The target is a Rieske domain-containing protein from an unclassified Alkalinema. Its sequence is: MKRRNFLQWFGLGGLMVNLPTGLVAMLSGCKASVAEGFRKVGSIAELDEKGFFFQEYFTANPLLVVRQPKTPNTLTAVDPICTHQGCVVNWQKEKGAFVCPCHGAVFSPEGKVLQGPADRDLPTYPVELRGQEIWVSSR

The site combines strands and loops, with aromatic side chains, prolines, cysteines and exposed backbone groups. The binder is a nanobody, which starts as: QVQLQESGGGLVQAGGSLRLSCVASGRNTTLNNVVWFRQAPGKERKFVAAIFYRYLNYAESVKGRFTISRDNAKNTVHLQMNSLKPEDTAVYYCHSWLRGSAGSYWGKGTQVTVSS

Modelled complex:
């Protein structure tokens, strides 16, 4: 029936000699985390205190998360590297927009270009609010 | 309060070098981001170079001649300006928005004059 599933057994007794089922968990944990893509990055309390959540090292690029002004239960997670020339945008809550400090490009709360010189939207990430935690997918 | 101050401007002959510094003062403030602008007489303020943590960016007109860097120990950002041209003559401003800050901050500017 499932004899071909010996690929999982390919750990070859290697799932650690009798120790553990824990051997499987370690491999699964590492790969499952990458395959799922979502990870906890921070708390909504920090975002609400500052008006945004920023993480310097998310992928090769930083992460910026905000509440959408018109639908505050919805979060936006962006790569904040300006698509014009690579300056990091800031969130201007009073304008409800991301603004590049270098040349004044403006992006909507959803990361869409509203004003040049940028001509491409900010890349976005899937983001979820799970209880009080911010979870973001790098995929 | 956070304050930014530029230094290192002056008069230099074409082909020469200057090193500008932007220093932040204030409680618990790391100068992780600075944008250098310059403003020539009667002209708009223009982007020169930016540093945000490890991310660097340069205006095309200065690429290869100017280098922006950060000295974490002194909480200072430098703009090394080499091969200066008369067209580089301007007041140079540093500008920053700081993590946890609602606004942005400008220095008062430092004059750079490049004689031909």
């Amino acid at each position: 029936m499932k004899r071909r599933n010996f690929l999982q057994w390919f750990g070859l007794g290697g799932l650690m000699v009798n120790l553990p089922t824990g051997l499987v968990a370690m491999l699964s944990g590492c790969k499952a985390s990458v395959a799922e893509g979502f990870r906890k990055v921070g708390s909504i309390a920090e975002l609400d205190e500052k008006g945004f959540f920023f993480q310097e090292y998310f992928t090769a690029n930083p992460l910026l998360v905000v509440r959408q002004p018109k639908t505050p239960n919805t979060l936006t997670a962006v790569d904040p590297i300006c698509t014009h020339q690579g300056c990091v945008v800031n969130w201007q809550k009073e304008k409800g927009a991301f603004v590049c400090p270098c040349h004044g490009a403006v992006f909507s709360p959803e990361g869409k270009v509203l004003q040049g010189p940028a001509d491409r939207d900010l890349p976005t990430y899937p983001v979820e609010l799970r209880g009080q935690e911010i979870w973001v997918s790098s995929r | 309060q956070v304050q930014l101050q530029e230094s290192g401007g002056g008069l230099v002959q074409a082909g020469g070098s200057l090193r500008l510094s932007c220093v932040a003062s204030g409680r618990n403030t790391t100068l992780n981001n600075v944008v250098w602008f310059r403003q020539a007489p009667g002209k708009e303020r223009k982007f020169v170079a930016a540093i945000f943590y490890r991310y660097l960016n340069y205006a095309e007109s200065v690429k290869g001649r100017f280098t922006i860097s950060r000295d974490n120990a002194k909480n200072t950002v430098h703009l090394q300006m080499n091969s200066l041209k008369p067209e580089d003559t301007a007041v140079y401003y540093c500008h920053s928005w700081l993590r946890g800050s609602a606004g942005s901050y400008w220095g008062k500017g430092t004059q750079v004059t490049v004689s031909s």

Numbering runs sequentially along each chain and follows no antibody scheme. At the start, the binder's CDR2 loop lies against target Phe54, Glu56, Tyr57, Pro62, Cys87 and Val88. CDR1 and CDR3 meet target Pro101, while framework residues cover target Cys87, Cys102 and His103.

All structures and binding outcomes here come from computation, and none has been measured. Each trial edits the best design so far, called the parent, and is compared with it.

## Trial 1: Y55Q

Binder Tyr55 in CDR2 rests against target Pro62, and Y55Q replaces its ring with a flexible amide. The modelled interaction gets much weaker, so the parent stays. No reliable pose emerges for the variant. Aromatic rings pair well with proline, and losing that pairing is a plausible cause.

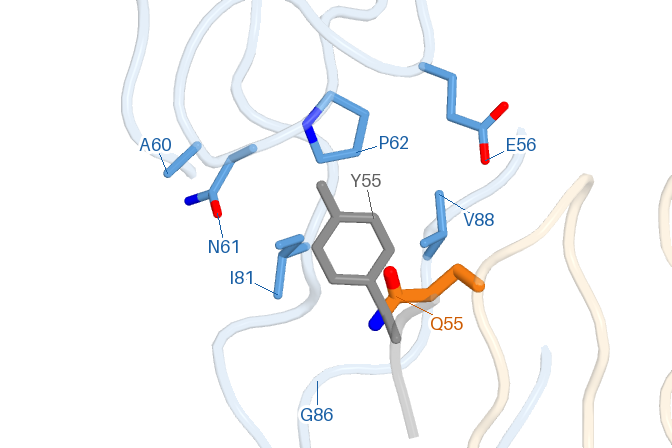
Y55Q, with the old side chain in gray, the new one in orange and target residues including Pro62 and Ile81 in blue. Here and below, any dashes link polar atoms that lie close in one sampled model; the text counts only contacts that most of the models share.

## Trial 2: F52W and Y53L

F52W enlarges a CDR2 ring that touches target Phe54 and Val88, while Y53L removes one that touches target Phe54 and Glu56. The variant is far inferior by the score and is dropped. It cannot be placed with confidence. The aromatic cluster is probably disrupted, though this trial cannot say by which edit.

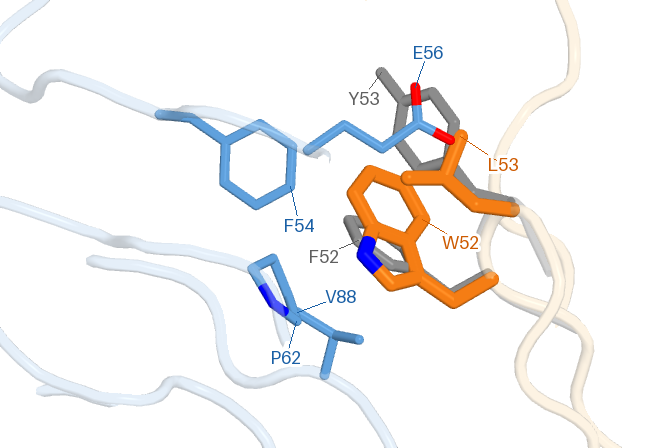
F52W and Y53L laid onto the parent's pose, beside target Phe54, Glu56 and Val88.

## Trial 3: R54K and G100N

Binder Arg54 lies against target Tyr57, and Gly100 in CDR3 only grazes target Phe52. With R54K and G100N, the modelled interaction is essentially unchanged, and the parent is kept. Lys54 contacts target Glu56 and Tyr57, with a hydrogen bond from its backbone to Glu56. Asn100 bonds to the backbone of target Lys50. These bonds may do little more than replace bonds to water.

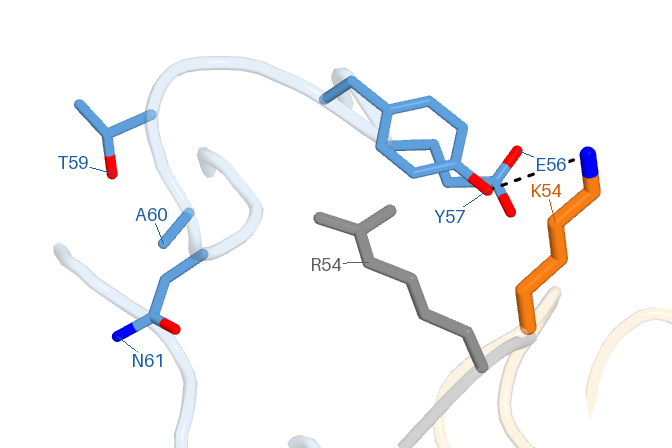
R54K near target Glu56 and Tyr57.

## Trial 4: N33Q

Binder Asn33 in CDR1 has no lasting contact with the target, and N33Q lengthens it by one methylene. The edit is computed to be favorable and is carried forward. Gln33 hydrogen-bonds to target Asn90 and the backbone of Val88, and leans on Pro101. The likely benefit is reach: the same amide now arrives at partners it previously missed.

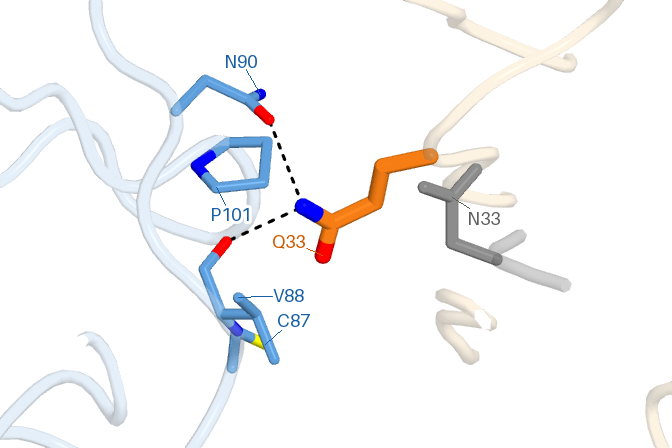
N33Q with target Val88, Asn90 and Pro101.

## Trial 5: A50H and F52P

A50H enlarges a CDR2 residue that just brushes target Cys87 and Cys102. F52P removes the binder ring lying against target Phe54 and Val88. Together they are computed to be strongly unfavorable and are discarded. No trustworthy pose is available. Histidine may crowd the cysteines, or proline may cost packing and distort the loop.

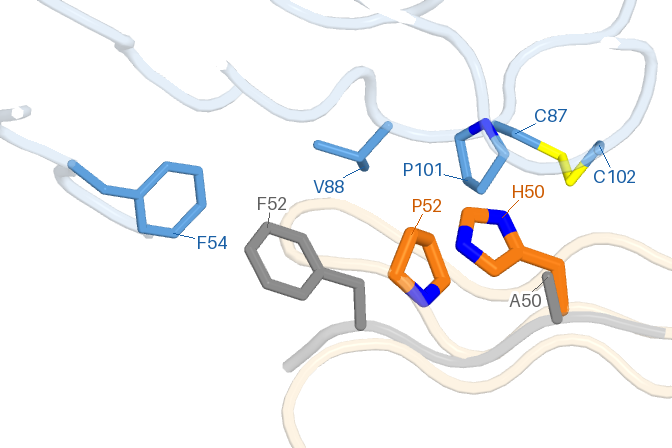
A50H and F52P laid onto the parent's pose, near target Phe54, Cys87, Val88 and Cys102.

## Trial 6: W97Q

Binder Trp97 in CDR3 spreads across target Asn90, Gln92 and Pro101. With W97Q the modelled interaction gets weaker, so tryptophan stays. Gln97 bonds to the backbone of target Trp91, but the packing is gone, as is the bond from binder Arg54 to the backbone of target Ala60. A polar link seems a poor substitute for the broad indole surface.

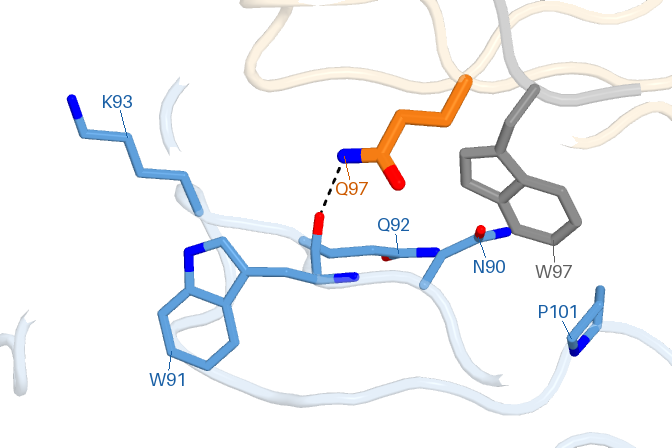
W97Q among target Asn90, Trp91, Gln92 and Pro101.

## Trial 7: N57W

Binder Asn57 in CDR2 bonds to the target backbone at Gln85 and Gly86 and touches Cys87. The N57W variant is far inferior by the score and is set aside. Trp57 keeps a bond to Gly86 and covers target Gly86, Cys87 and Val88. Elsewhere, binder Arg54 trades its bond to target Ala60 for a salt bridge with Glu56, and binder Tyr55 leaves target Ile81. The bulky ring probably makes its contacts at the expense of the surrounding fit.

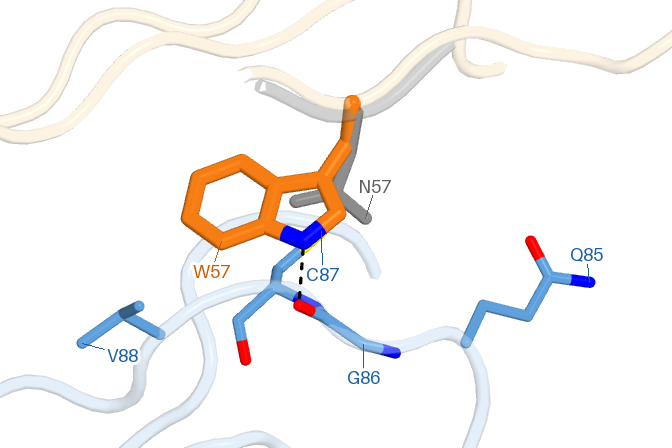
N57W against the target loop from Gln85 to Val88.

## Trial 8: R99S

Binder Arg99 in CDR3 sits close to target Lys50, another positive charge. R99S is computed to be roughly neutral and is not adopted. Ser99 only skims target Lys50 and Phe52, while binder Arg54 and Asn57 lose their bonds to the target backbone at Ala60 and Gln85. Any relief from repulsion may be offset by those losses.

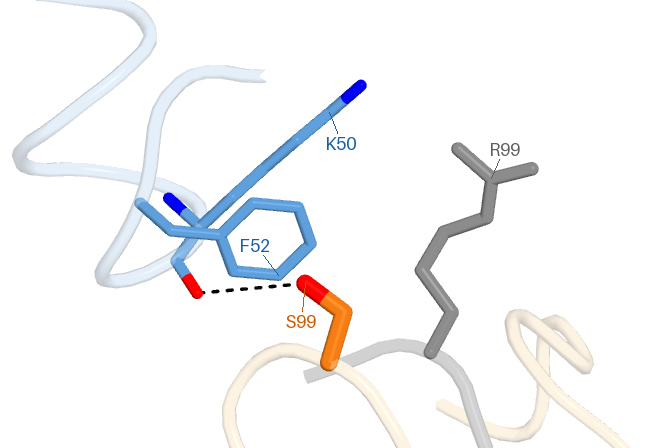
R99S beside target Lys50 and Phe52.

## Trial 9: N57I

N57I puts a branched hydrocarbon in place of the binder amide that bonds to target Gln85 and Gly86. The modelled interaction weakens, and the parent stands. Ile57 touches target Gly86 and Cys87 without hydrogen bonding. Binder Arg54 again exchanges its bond to target Ala60 for a salt bridge with Glu56, and binder Gln33 loses its bond to target Asn90. As with tryptophan, bulk beside this loop may be the trouble.

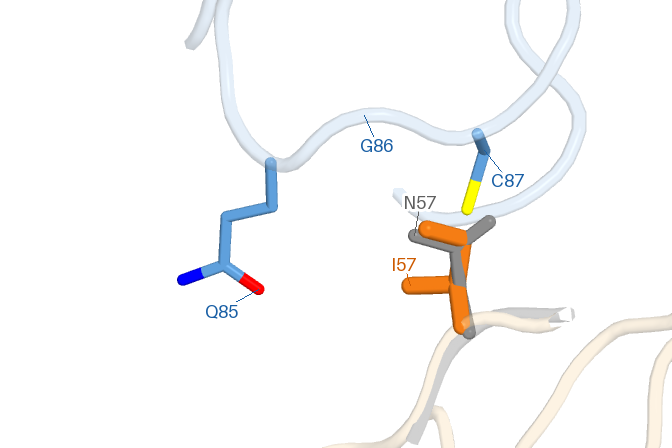
N57I with target Gln85, Gly86 and Cys87.

## Trial 10: Y53I

Binder Tyr53 lies on target Phe54 and Glu56, and Y53I makes it aliphatic. This edit is computed to be unfavorable and is left behind. Ile53 finds no stable contact, and the pose shifts. Binder Gln33, Phe47 and Arg54 lose interactions with target Asn90, Cys87 and Glu56, respectively. The tyrosine ring appears to help seat the whole binder.

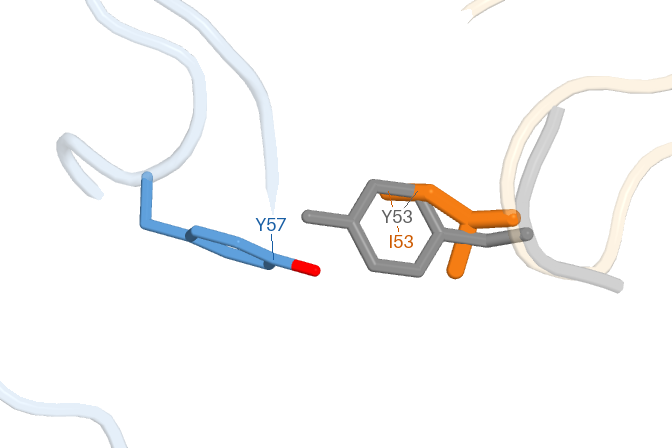
Y53I near target Tyr57, with the old binder laid onto the new pose.

## Trial 11: Q33K and Y53M

Q33K puts a charge where the binder's amide bonds to target Val88 and Asn90. Y53M replaces the ring on target Phe54 and Glu56 with a flexible chain. By the score the pair is far inferior, and neither edit is kept. The pose is too uncertain to read. Lysine's side chain cannot accept a hydrogen bond and methionine lacks a flat face, so either could contribute.

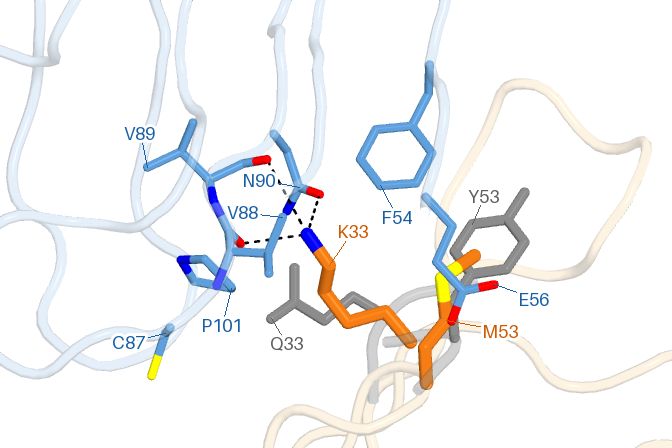
Q33K and Y53M with target Phe54, Glu56, Val88 and Asn90.

## Trial 12: R54H

In the parent, binder Arg54 touches and hydrogen-bonds to target Glu56 and Tyr57, and also bonds to the backbone of Ala60. R54H leaves the modelled interaction about level, so the parent remains. His54 keeps the packing and its backbone bond to Glu56, and its side chain bonds to Glu56 and Tyr57. This position seems to accept quite different polar residues.

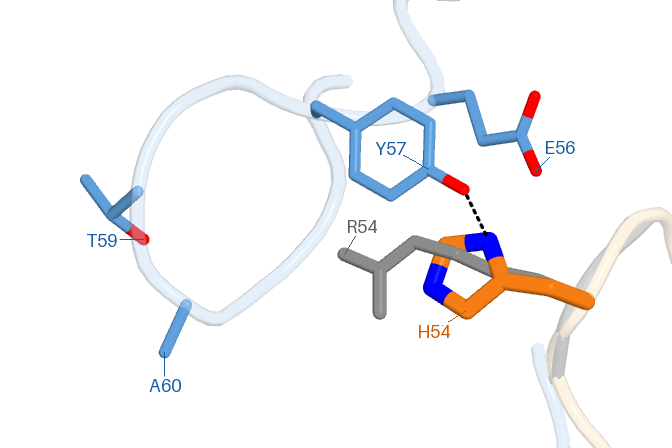
R54H near target Glu56, Tyr57 and Ala60.

## Trial 13: Y53V and R99K

Y53V shrinks the binder residue on target Phe54 and Glu56, and R99K swaps the positive side chain near target Lys50 for another. The combination is inferior by the score and is dropped. Val53 retains only Glu56, which Lys99 also grazes. Binder Tyr55 moves its hydrogen bond from the backbone of target Glu56 to that of Ala60, while binder Gln33 and Arg54 lose bonds to target Asn90 and Glu56. The resemblance to Y53I suggests the missing ring matters, but the edits are not separated.

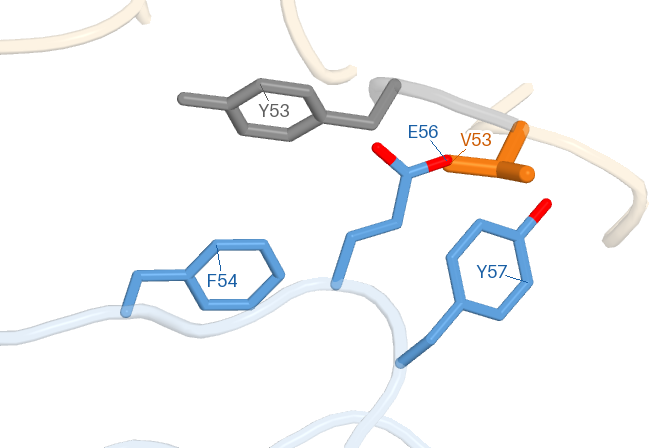
Y53V with target Phe54, Glu56 and Tyr57.

## Trial 14: R54S and R99Q

R54S shortens the binder side chain that spans target Glu56, Tyr57 and Ala60, and R99Q neutralizes the one near target Lys50. The modelled interaction gets stronger, and both edits enter the parent. Ser54 keeps the backbone bond to Glu56 and also hydrogen-bonds to Glu56 and Tyr57. Gln99 makes only faint contact with Lys50, and binder Asn57 loses its bond to target Gln85. A compact hydroxyl and reduced repulsion may both help, but neither edit can be credited alone.

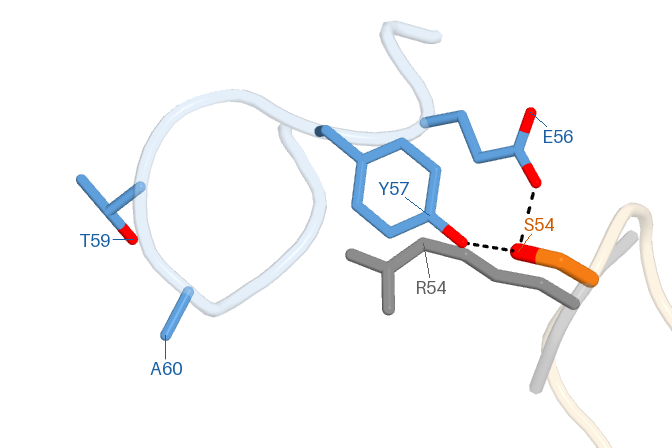
R54S beside target Glu56 and Tyr57.

## Trial 15: W97E and G100T

W97E puts an acid in place of the binder ring covering target Asn90, Gln92 and Pro101. G100T adds a side chain at a position with no persistent contact. The pair is computed to be unfavorable and is not retained. Glu97 scarcely reaches Asn90, and Thr100 finds no steady partner. Lost indole packing would fit the W97Q result, although threonine could also restrict CDR3.

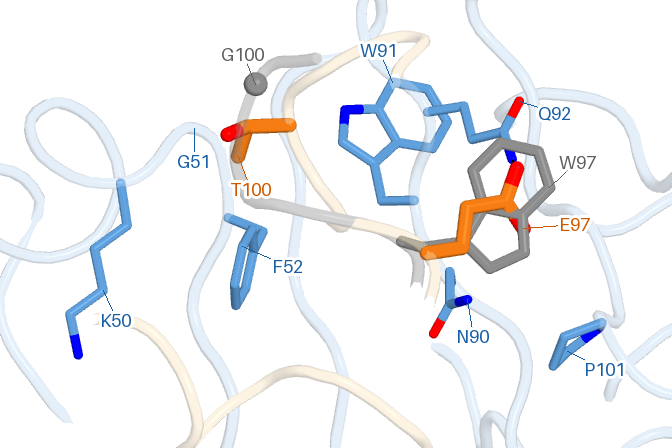
W97E and G100T with target Phe52, Asn90, Gln92 and Pro101.

## Trial 16: F52W

F52W, this time alone, enlarges the binder ring that sits on target Phe54 and Val88. The modelled interaction becomes far weaker, so phenylalanine stays. Trp52 keeps both partners and adds target Phe52 and Asn90. However, binder Gln33 comes off target Pro101, and binder Phe47 comes off target Cys87 and His103. The larger ring probably acts as a wedge, gaining contacts locally while opening the interface elsewhere.

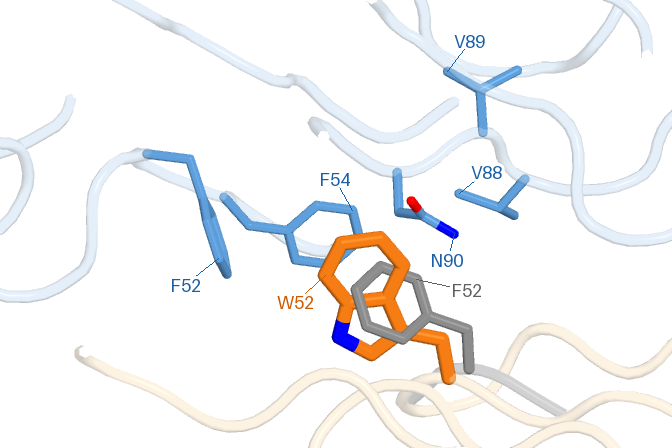
Binder edit F52W among target Phe52, Phe54, Val88 and Asn90.

## Trial 17: Y53H and S101L

Y53H gives the binder a smaller, more polar ring where it meets target Phe54 and Glu56. S101L enlarges a CDR3 residue that brushes target Glu94. Computed to be strongly unfavorable, the pair is discarded. The pose shifts, with His53 bonding to target Glu56 and Tyr57 and Leu101 skimming Lys50. Binder Gln33 moves its packing from target Pro101 to Val88, binder Asn57 moves its bond from target Gly86 to Gln85, and binder Ser54 loses a bond to Glu56. Leaving target Phe54 may again be costly, though leucine's share is unknown.

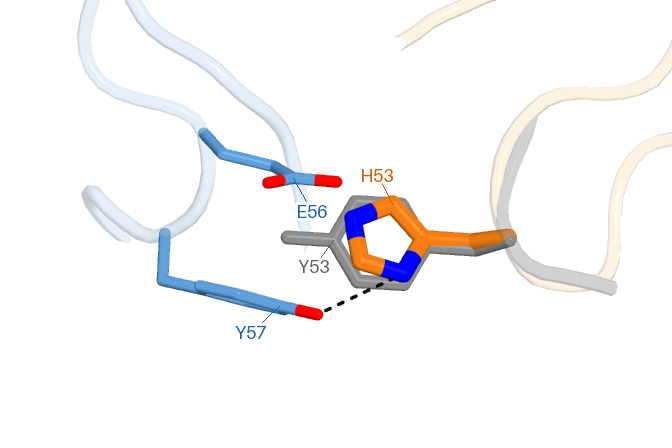
Y53H near target Glu56 and Tyr57, with the old binder laid onto the new pose.

## Trial 18: N57A

Binder Asn57 now bonds to the backbone of target Gly86 and touches Cys87, and N57A trims it to a methyl group. The variant is superior by the score and becomes the parent. Ala57 keeps the Cys87 contact without the bond. Binder Gln33, Tyr55 and Gln99 gain packing against target Val88, Asn61 and Leu64, respectively, although Gln33 loses its bond to target Asn90. Given the results with isoleucine and tryptophan, a small residue likely lets the surrounding surfaces settle together.

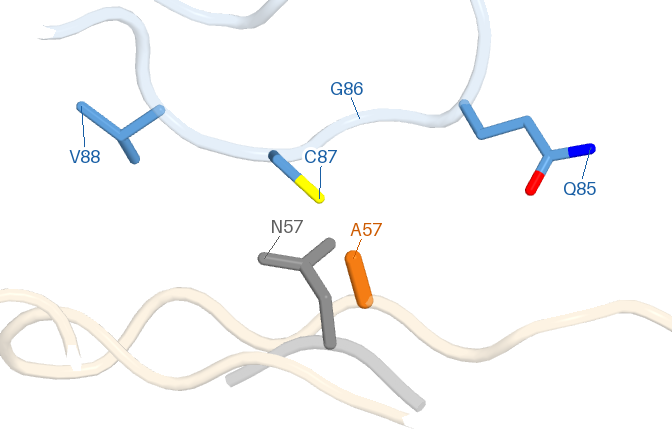
N57A beside target Gly86, Cys87 and Val88.

## What the predictions favor

The best design carries N33Q, R54S, N57A and R99Q. It is far superior to the start by the score, and its interface is predicted with confidence. Its sequence is: QVQLQESGGGLVQAGGSLRLSCVASGRNTTLNQVVWFRQAPGKERKFVAAIFYSYLAYAESVKGRFTISRDNAKNTVHLQMNSLKPEDTAVYYCHSWLQGSAGSYWGKGTQVTVSS

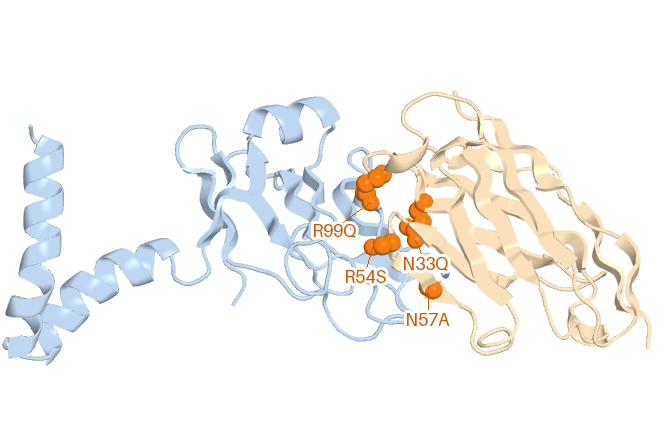
The whole final complex, with the target in pale blue, the binder in pale orange and side chains that differ from the start as orange spheres.

The predictions favor a binder built around fitted aromatic rings. Binder Phe52 and Tyr53 share target Phe54, binder Tyr55 covers the patch around target Pro62 and Ile81, and binder Trp97 lies on target Asn90 and Pro101. Each of these positions has a single edit that weakens the modelled interaction. Binder Val35 and Phe47 meet the region around target Cys102, but no trial tests them.

Around the rings, the predictions favor neutral polar residues of suitable length. Glutamine at binder position 33 reaches the backbone of target Val88. Serine at 54 and glutamine at 99 are favored as a pair: the first bonds to target Glu56 and Tyr57, and the second, in the final design, to the target backbone at Val89 and Trp91. The binder backbone from Gly100 to Ala102 adds bonds to target Asn90, Trp91 and Glu94. At binder position 57, against target Cys87, a small side chain is preferred.

The edits to avoid, by these predictions, are added bulk at binder positions 52 and 57 and loss of the rings at 53, 55 and 97. A new contact appears to help against this target only when the rest of the interface stays seated.